# Designing a minibinder for a DUF4926 domain

The target is a DUF4926 domain-containing protein from Pseudomonadota. Its binding site spans several strands and nearby loops, mixing hydrophobic side chains with acidic and other polar ones. The binder is a helical miniprotein of 77 residues.

Target sequence: MLKEHSQVVLKKPVPNLGLEPGDVGVVVHIHAQGAAYEVEFLTLDGHTIGLETIDAVDLRPASGSAVVHERERLAA

Starting binder: SKEELIREQVEKYFALKKEGASSEEITEQRIKMSSLSFKYPAEGIDFFERYLKQNPDLSESDRNVVEKRLEKLKALQ

The two are predicted to dock like this:
């Protein structure tokens, strides 16, 4: 079960926000005892892209050993 | 009260923005504000609706922060 306030990685796109697999968000709420999560996605400069309810199967925890890369978001 | 807890977190967020706190501090507080409003959604909706009415002079950026959360909370109800 993913933890509140932890970083998570998309496994599937979120087209309405222009988000792709590999994009990182933060868990702000746990739904249905971990069946889904409310995830806030942010730009590097801290602007909120959006908040989405995402099924647990479409998320994985961010690895502490991951290397930071940038991806410029295309408008949805 | 739940509303007092939400108000405290929202007021901290806007105080940090006004004082020019670091992007990291502002982001951390925005996440806390979000988490609390989703934990108590009825109170969050009520608070954010009143906040928008009481603060008509919010910048577009600040208004968007509140409106995105309000819209999402309502959609989950």
């Amino acid at each position: 079960m993913l933890k509140e306030h932890s970083q998570v990685v998309l496994k599937k796109p979120v087209p309405n926000l222009g988000l792709e697999p590999g994009d990182v968000g933060v868990v702000v709420h746990i739904h249905a005892q971990g069946a889904a999560y409310e995830v806030e996605f942010l730009t590097l400069d801290g602007h909120t892209i959006g908040l989405e309810t995402i099924d647990a199967v479409d998320l994985r925890p961010a690895s502490g050993s991951a290397v930071v890369h940038e991806r410029e978001r295309l408008a949805a | 009260s739940k509303e007092e807890l939400i108000r405290e977190q929202v007021e901290k967020y806007f105080a940090l923005k006004k004082e020019g706190a670091s992007s990291e501090e502002i982001t951390e507080q925005r996440i806390k504000m979000s988490s609390l409003s989703f934990k108590y959604p009825a109170e969050g909706i009520d608070f954010f609706e009143r906040y928008l009415k009481q603060n008509p002079d919010l910048s577009e950026s600040d208004r968007n922060v509140v409106e995105k959360r309000l819209e999402k909370l309502k959609a989950l109800q």

Binder helix 2 lies across target H5, V26, V28, H29 and E40, while helix 4 meets the stretch from target T48 to T53 and also reaches E38 and E40. Every structure and binding outcome here comes from prediction, and nothing was measured. Each mutant is made from the best design so far, called the parent, and compared with it.

## 1. F38L

Q: Binder F38, in helix 2, rests against target V28, H29, E38 and L51. Is F38L bad news for binding?

A: No, it is neutral news: predicted binding stays about the same, and the parent is kept. Leucine reaches the same target residues, which suggests that this patch accepts a sizeable hydrophobic side chain without needing an aromatic ring.

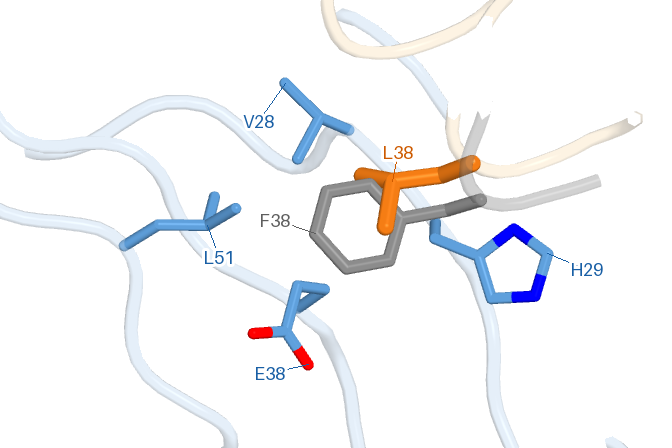
F38L beside target V28, H29, E38 and L51, with the old side chain gray, the new one orange and target residues blue. Dashes in these pictures mark polar contacts in a single prediction; some don't hold up in repeat predictions, and the text doesn't count them.

## 2. K32E/R69E

Q: Binder K32, in helix 2, only grazes target H5. Binder R69, in helix 4, forms a salt bridge with target E40, hydrogen-bonds to T48 and leans on L51. What would you anticipate from K32E/R69E?

A: A steep predicted decline, with no reliable placement of the binder. The parent stays. Glutamate at 69 would put a negative charge opposite target E40, so repulsion is a likely cause, although the two edits cannot be separated.

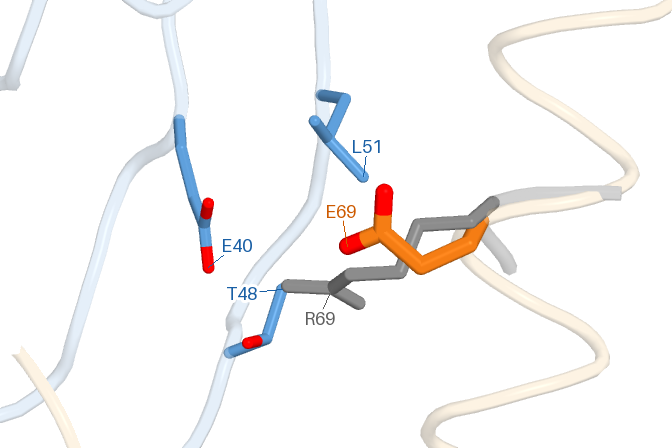
R69E, overlaid on the parent's pose, with target E40, T48 and L51.

## 3. S23A

Q: Binder S23, in helix 2, brushes target D45 and G46 in a loop. Does S23A improve binding?

A: No, predicted binding is about level, and the edit is not kept. Alanine still skims target D45. The serine hydroxyl appears to contribute little at this edge of the interface.

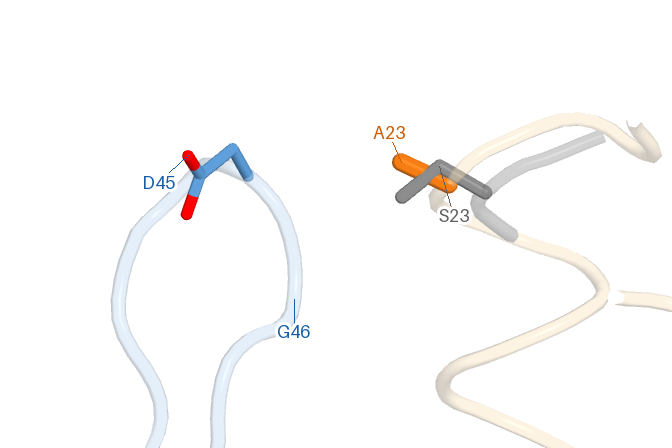
S23A near target D45 and G46.

## 4. R30Y/R69N

Q: Binder R30 in helix 2 and R69 in helix 4 both pair with target E40 and hydrogen-bond to T48. R30 also bonds to the target G46 backbone, and R69 touches L51. Will the target be bound less tightly after R30Y/R69N?

A: Yes, much less tightly according to the prediction, which yields no trustworthy complex. The parent stays. Removing both arginines probably leaves target E40 without a charged partner, and tyrosine may also be awkwardly bulky. Neither edit can be blamed alone.

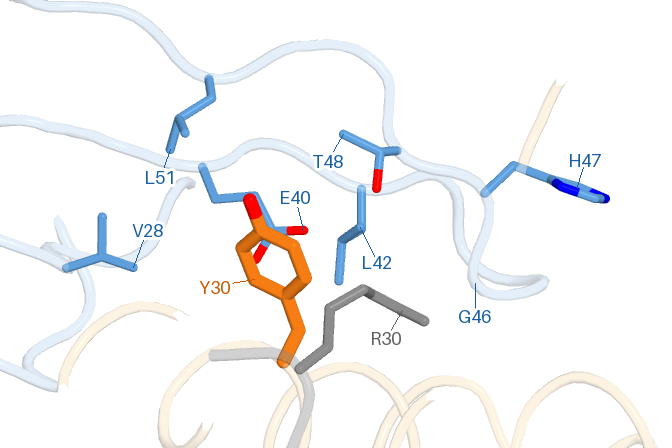
R30Y with target residues including E40, L42, G46 and T48.

## 5. K72R

Q: Binder K72, in helix 4, lies along target E38, L51 and E52, forming a salt bridge with E38 and a hydrogen bond to T53. Could K72R give a tighter hold?

A: No, the predicted hold is looser and the pose uncertain, so lysine stays. The charge is preserved, so arginine's broader tip may be harder to accommodate in this parent, but there are no dependable contacts to confirm that.

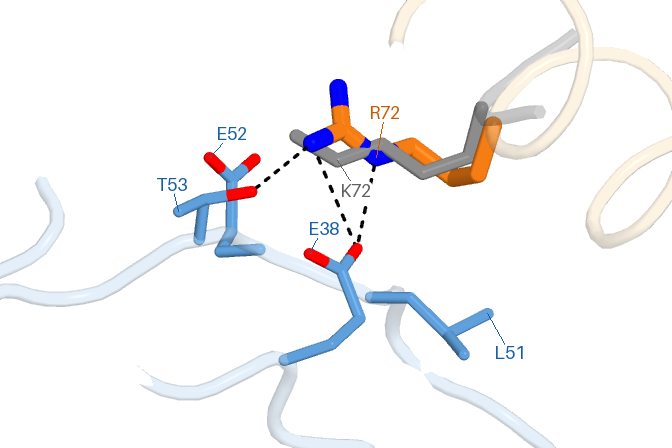
K72R beside target E38, L51, E52 and T53.

## 6. K72Y

Q: The same binder lysine offers its charge to target E38, a hydrogen bond to T53 and its chain to L51 and E52. Is K72Y bad news for binding?

A: Yes, predicted binding suffers badly, and no convincing pose emerges. The parent stays. Tyrosine cannot form the salt bridge, and its rigid ring probably substitutes poorly for a flexible chain.

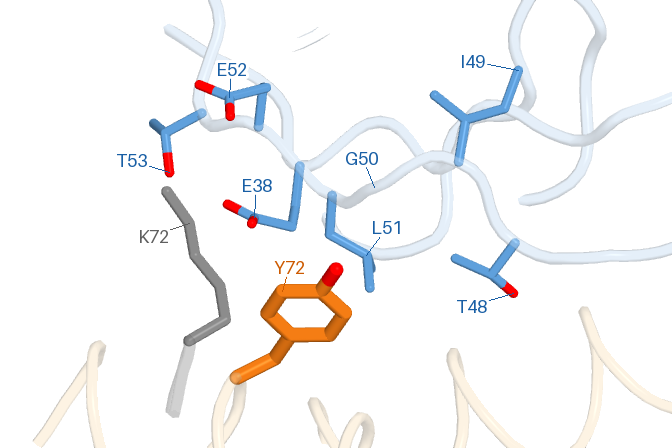
K72Y with target residues including E38, L51, E52 and T53.

## 7. R30Q

Q: Binder R30 shares target E40 with binder R69, and hydrogen-bonds to target T48 and the G46 backbone. What outcome would you expect from R30Q?

A: A large predicted improvement, making this mutant the new parent. Glutamine gives up the salt bridge but keeps both hydrogen bonds and settles against target L42, as does binder T27. With R69 already serving target E40, a shorter, neutral side chain may fit the loop better and avoid crowding positive charges together.

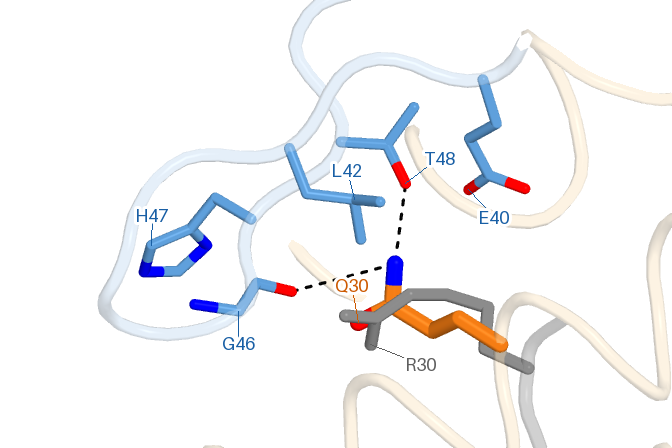
R30Q among target E40, L42, G46, H47 and T48.

## 8. F38N

Q: Binder F38 covers target V28, H29, E38 and L51. Does F38N represent an improvement?

A: No, it is a major predicted regression, and the binder cannot be placed with confidence. Phenylalanine stays. Leucine was tolerated here, so asparagine is probably too small and polar to cover target V28 and L51.

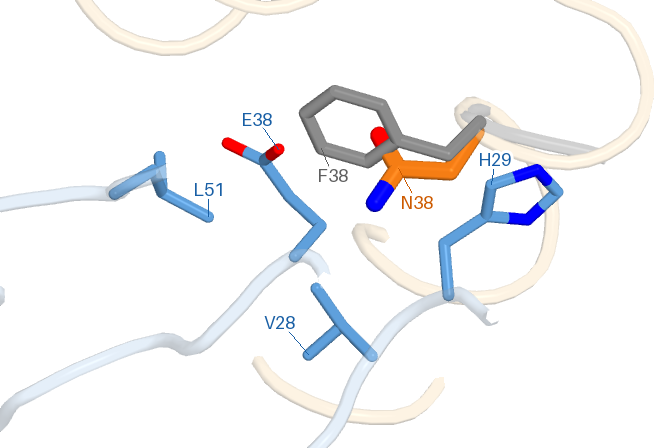
F38N, overlaid on the parent's pose, with target V28, H29, E38 and L51.

## 9. L76A

Q: Binder L76, at the end of helix 4, sits against target H31. Will binding be less tight after L76A?

A: Yes, far less tight in the prediction, so leucine stays. Alanine hardly reaches target H31. Binder Q30 trades its bond to the target G46 backbone for one to E40, and binder R69 loses its bond to target T48. Leucine may help seat the helix, with effects well beyond its own contact.

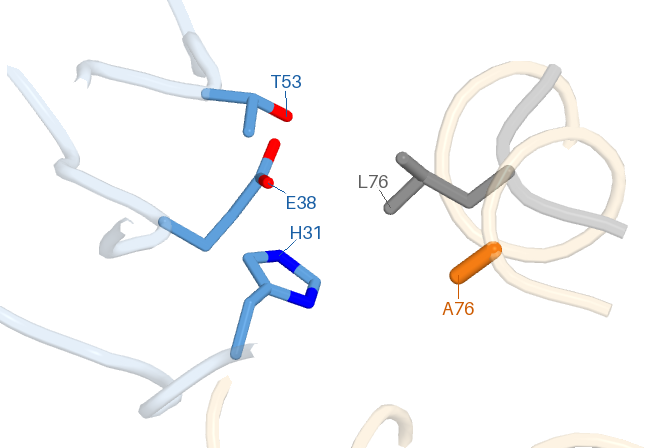
L76A near target H31, E38 and T53.

## 10. I31L/K72R

Q: Binder I31, in helix 2, nestles against target H5, V26 and L42, while binder K72 engages target E38, L51, E52 and T53. Could I31L/K72R tighten the hold?

A: No, the modelled hold is far looser, and the parent stays. Arginine keeps the salt bridge to target E38 and the bond to T53. Leucine touches target H5, V26 and E40 but leaves L42, and binder Q30 loses its contacts with target L42 and G46. The altered branching may unsettle helix 2, but K72R alone already scored a predicted loss in an earlier parent, so leucine's share is uncertain.

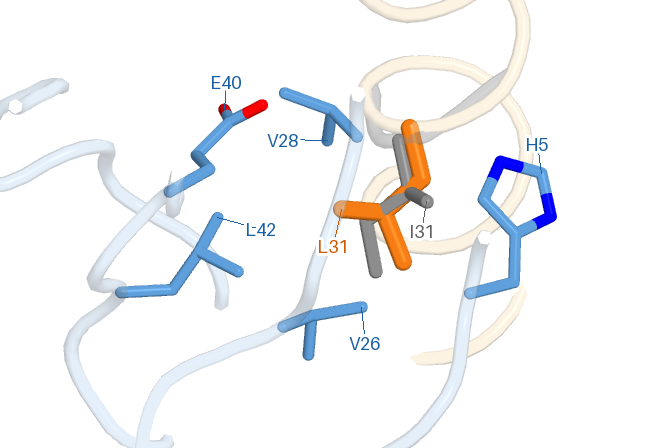
I31L among target H5, V26, V28, E40 and L42.

## 11. S23N

Q: In this parent, binder S23 touches target D45 and hydrogen-bonds to the L44 backbone. Is S23N bad news for binding?

A: No, predicted binding is essentially unchanged, and serine stays. Asparagine keeps the contact with target D45 but drops the hydrogen bond. As with alanine, the result suggests a forgiving position.

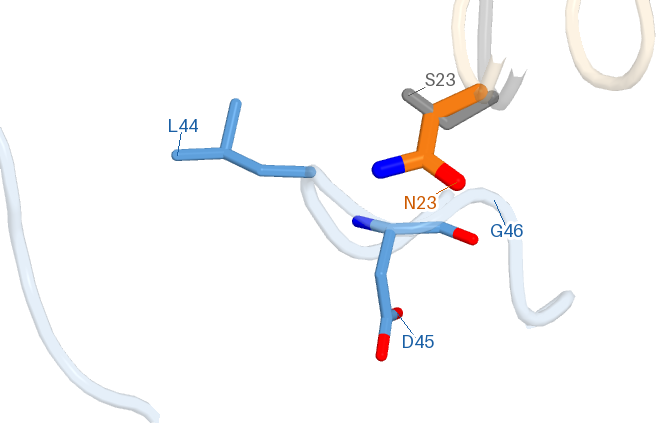
S23N beside target L44, D45 and G46.

## 12. K32N

Q: Binder K32 makes only glancing contact with target H5. If you tried K32N, what would you anticipate?

A: A predicted improvement, and this mutant becomes the parent. Asparagine is just as marginal a partner for target H5. Elsewhere, binder S35 exchanges a hydrogen bond to the target V28 backbone for packing against that residue, and binder K68 comes to rest on target T48. These small shifts do not clearly explain the gain.

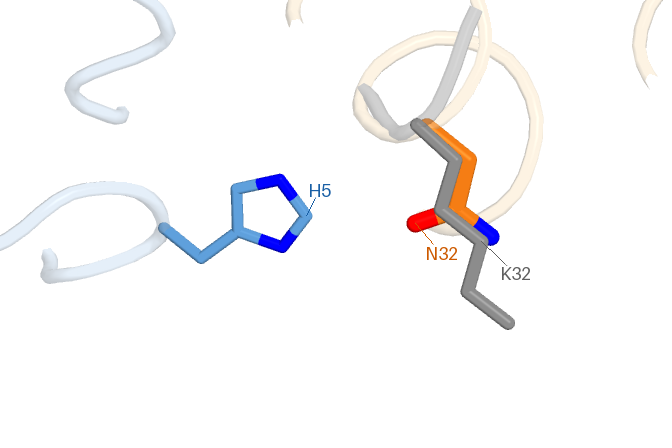
K32N near target H5.

## 13. R69A

Q: Binder R69 now supplies the salt bridge to target E40, along with a hydrogen bond to T48. Does R69A improve binding?

A: No, predicted binding falls sharply, leaving no credible pose, and arginine stays. Alanine can make neither interaction. This edit isolates position 69 and supports the idea that its loss hurt the earlier double mutants.

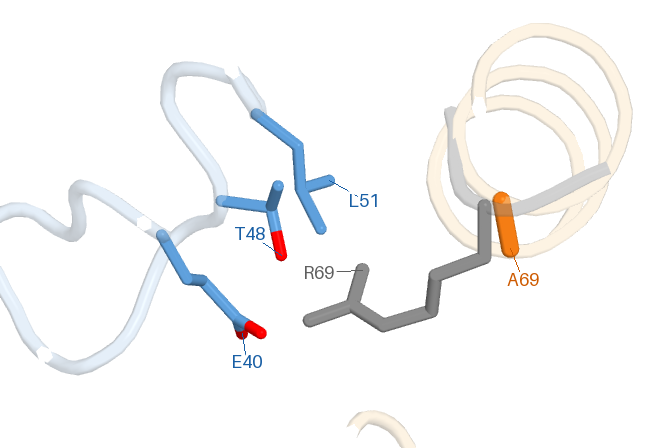
R69A, overlaid on the parent's pose, with target E40, T48 and L51.

## 14. L76F

Q: Binder L76 still leans on target H31. Will the target be bound less tightly after L76F?

A: Yes, the prediction is much weaker binding, so the parent stays. Phenylalanine reaches both target H31 and T53, but binder F38 loses packing against target L51, K68 against target T48, and K72 against target E38. The larger ring may gain its local contact by nudging the rest of the interface out of place.

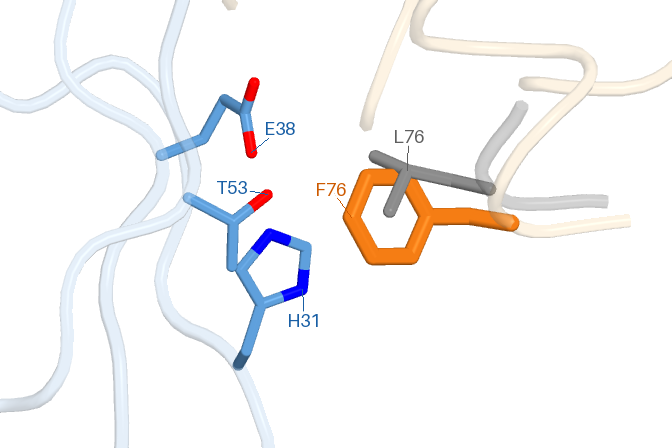
L76F near target H31, E38 and T53.

## 15. I26F/R69K

Q: Binder I26, in helix 2, just brushes target G46, and binder R69 links target E40 and T48. Could I26F/R69K give a tighter hold?

A: No, the predicted hold is much looser, and neither edit is kept. Phenylalanine only skims target D45. Lysine preserves the salt bridge to target E40 but not the bond to T48. Arginine's wider head may be better at serving both partners, though the edit at 26 could also be responsible.

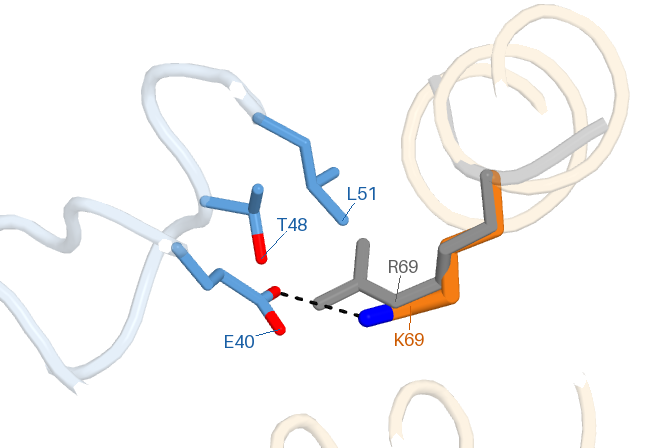
R69K beside target E40, T48 and L51.

## 16. T27I/S61E

Q: Binder T27, in helix 2, touches target L42, while binder S61, in helix 4, grazes target H47. Is T27I/S61E bad news for binding?

A: No, good news: predicted binding rises, and both edits enter the new parent. Isoleucine lies against target L42 and G46, while glutamate makes no lasting contact with the target. Replacing a hydroxyl with more hydrocarbon beside target L42 is a plausible benefit, but neither edit was tested alone.

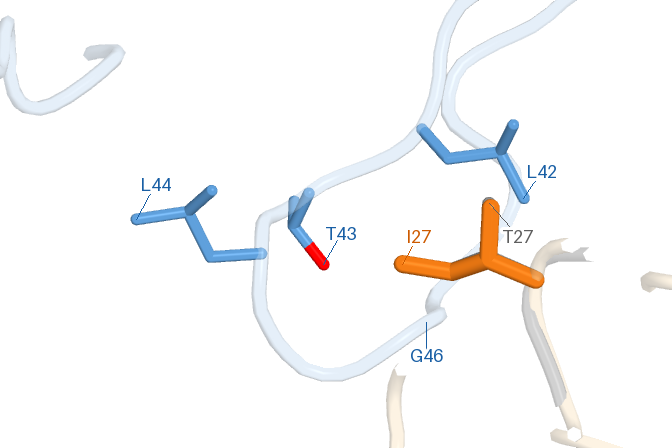
T27I beside target L42, T43, L44 and G46.

## 17. L76K

Q: In this parent, binder L76 only lightly touches target H31, E38 and T53. What would you expect from L76K?

A: A predicted decline, so leucine stays. Lysine contacts target H31 and hydrogen-bonds to T53, but binder K72 loses its own bond to T53 and its packing against target E38. The two lysines may compete. Together with alanine and phenylalanine, this suggests that a medium-sized nonpolar residue best leaves the neighboring contacts intact.

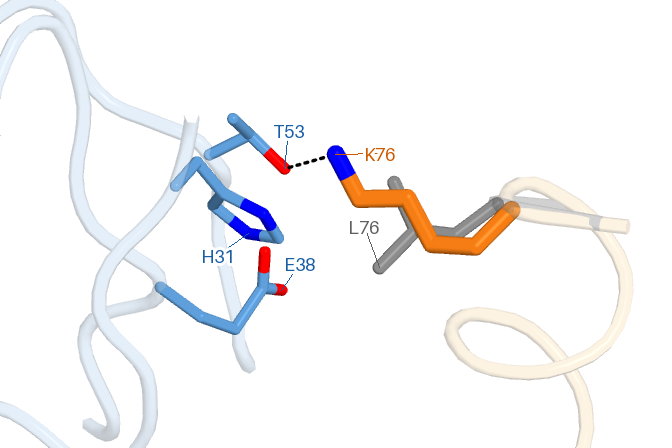
L76K near target H31, E38 and T53.

## 18. F38L/K68L

Q: Binder F38 covers target V28, H29, E38 and L51, and binder K68, in helix 4, lies on target T48 and G50. Does F38L/K68L represent an improvement?

A: No, predicted binding is about the same, and the parent is retained. Binder L38 keeps its other partners but leaves target L51, which binder L68 now touches along with T48. The second leucine may make up for the first, and a charge at 68 appears dispensable in this combination.

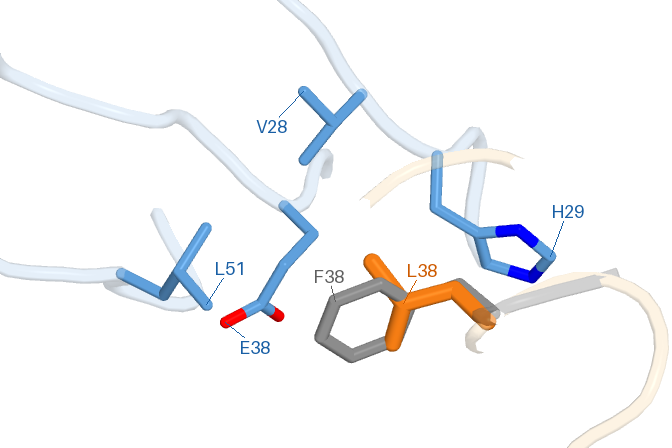
F38L beside target V28, H29, E38 and L51.

## 19. K72R

Q: Binder K72 still runs along target E38, L51 and E52, pairing with E38 and bonding to T53. In the present parent, will K72R make binding less tight?

A: No, it is predicted to be about equally tight, and lysine is retained. Arginine keeps the salt bridge, the hydrogen bond and the contact with target L51, losing only E52. The same edit was unfavorable in the starting binder, so its effect seems to depend on the surrounding design.

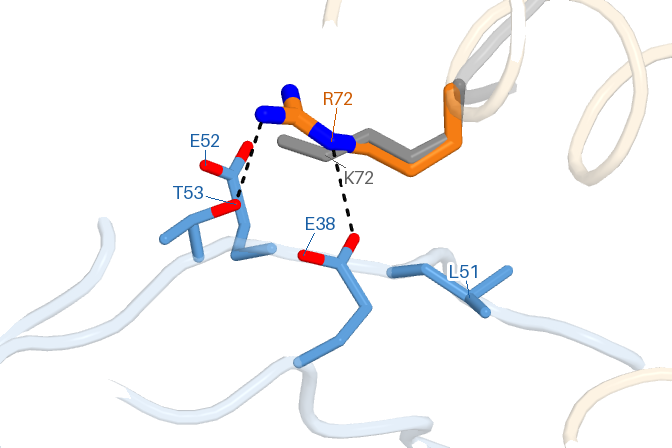
K72R with target E38, L51, E52 and T53.

## The resulting design

The best design is the mutant from step 16, carrying T27I/R30Q/K32N/S61E. It is predicted to bind far better than the starting binder, with a confidently modelled interface.

Final binder: SKEELIREQVEKYFALKKEGASSEEIIEQQINMSSLSFKYPAEGIDFFERYLKQNPDLSEEDRNVVEKRLEKLKALQ

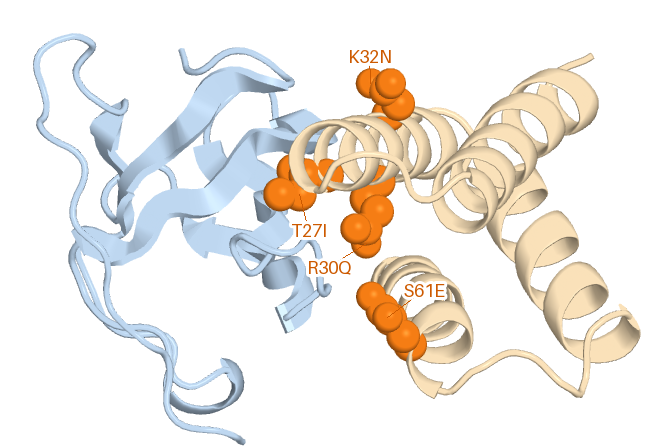
The whole final complex, with the target pale blue, the binder pale orange and side chains that differ from the start as orange spheres.

## What this target wants

The predictions favor positive charges on helix 4, facing the target's glutamates. Binder position 69 is best served by arginine, which reaches target E40 and T48. Position 72 suits lysine, or arginine in the final background, opposite target E38 and T53. Position 76 prefers leucine to the smaller, larger and charged alternatives tried.

On helix 2, they favor neutral glutamine at 30, bonding to target T48 and the G46 backbone, and phenylalanine or leucine at 38 over target V28. Isoleucines at 27 and 31 cover target L42 and V26 respectively, though neither position was tested alone. Binder S34 and S35, never varied, bond to target E40 and H5. Asparagine is preferred to lysine at 32 for unclear reasons, and position 23 is tolerant.

The predictions argue against removing the charge at 69 or 72, placing a small polar residue at 38, or adding contacts at 76 that cost established ones nearby.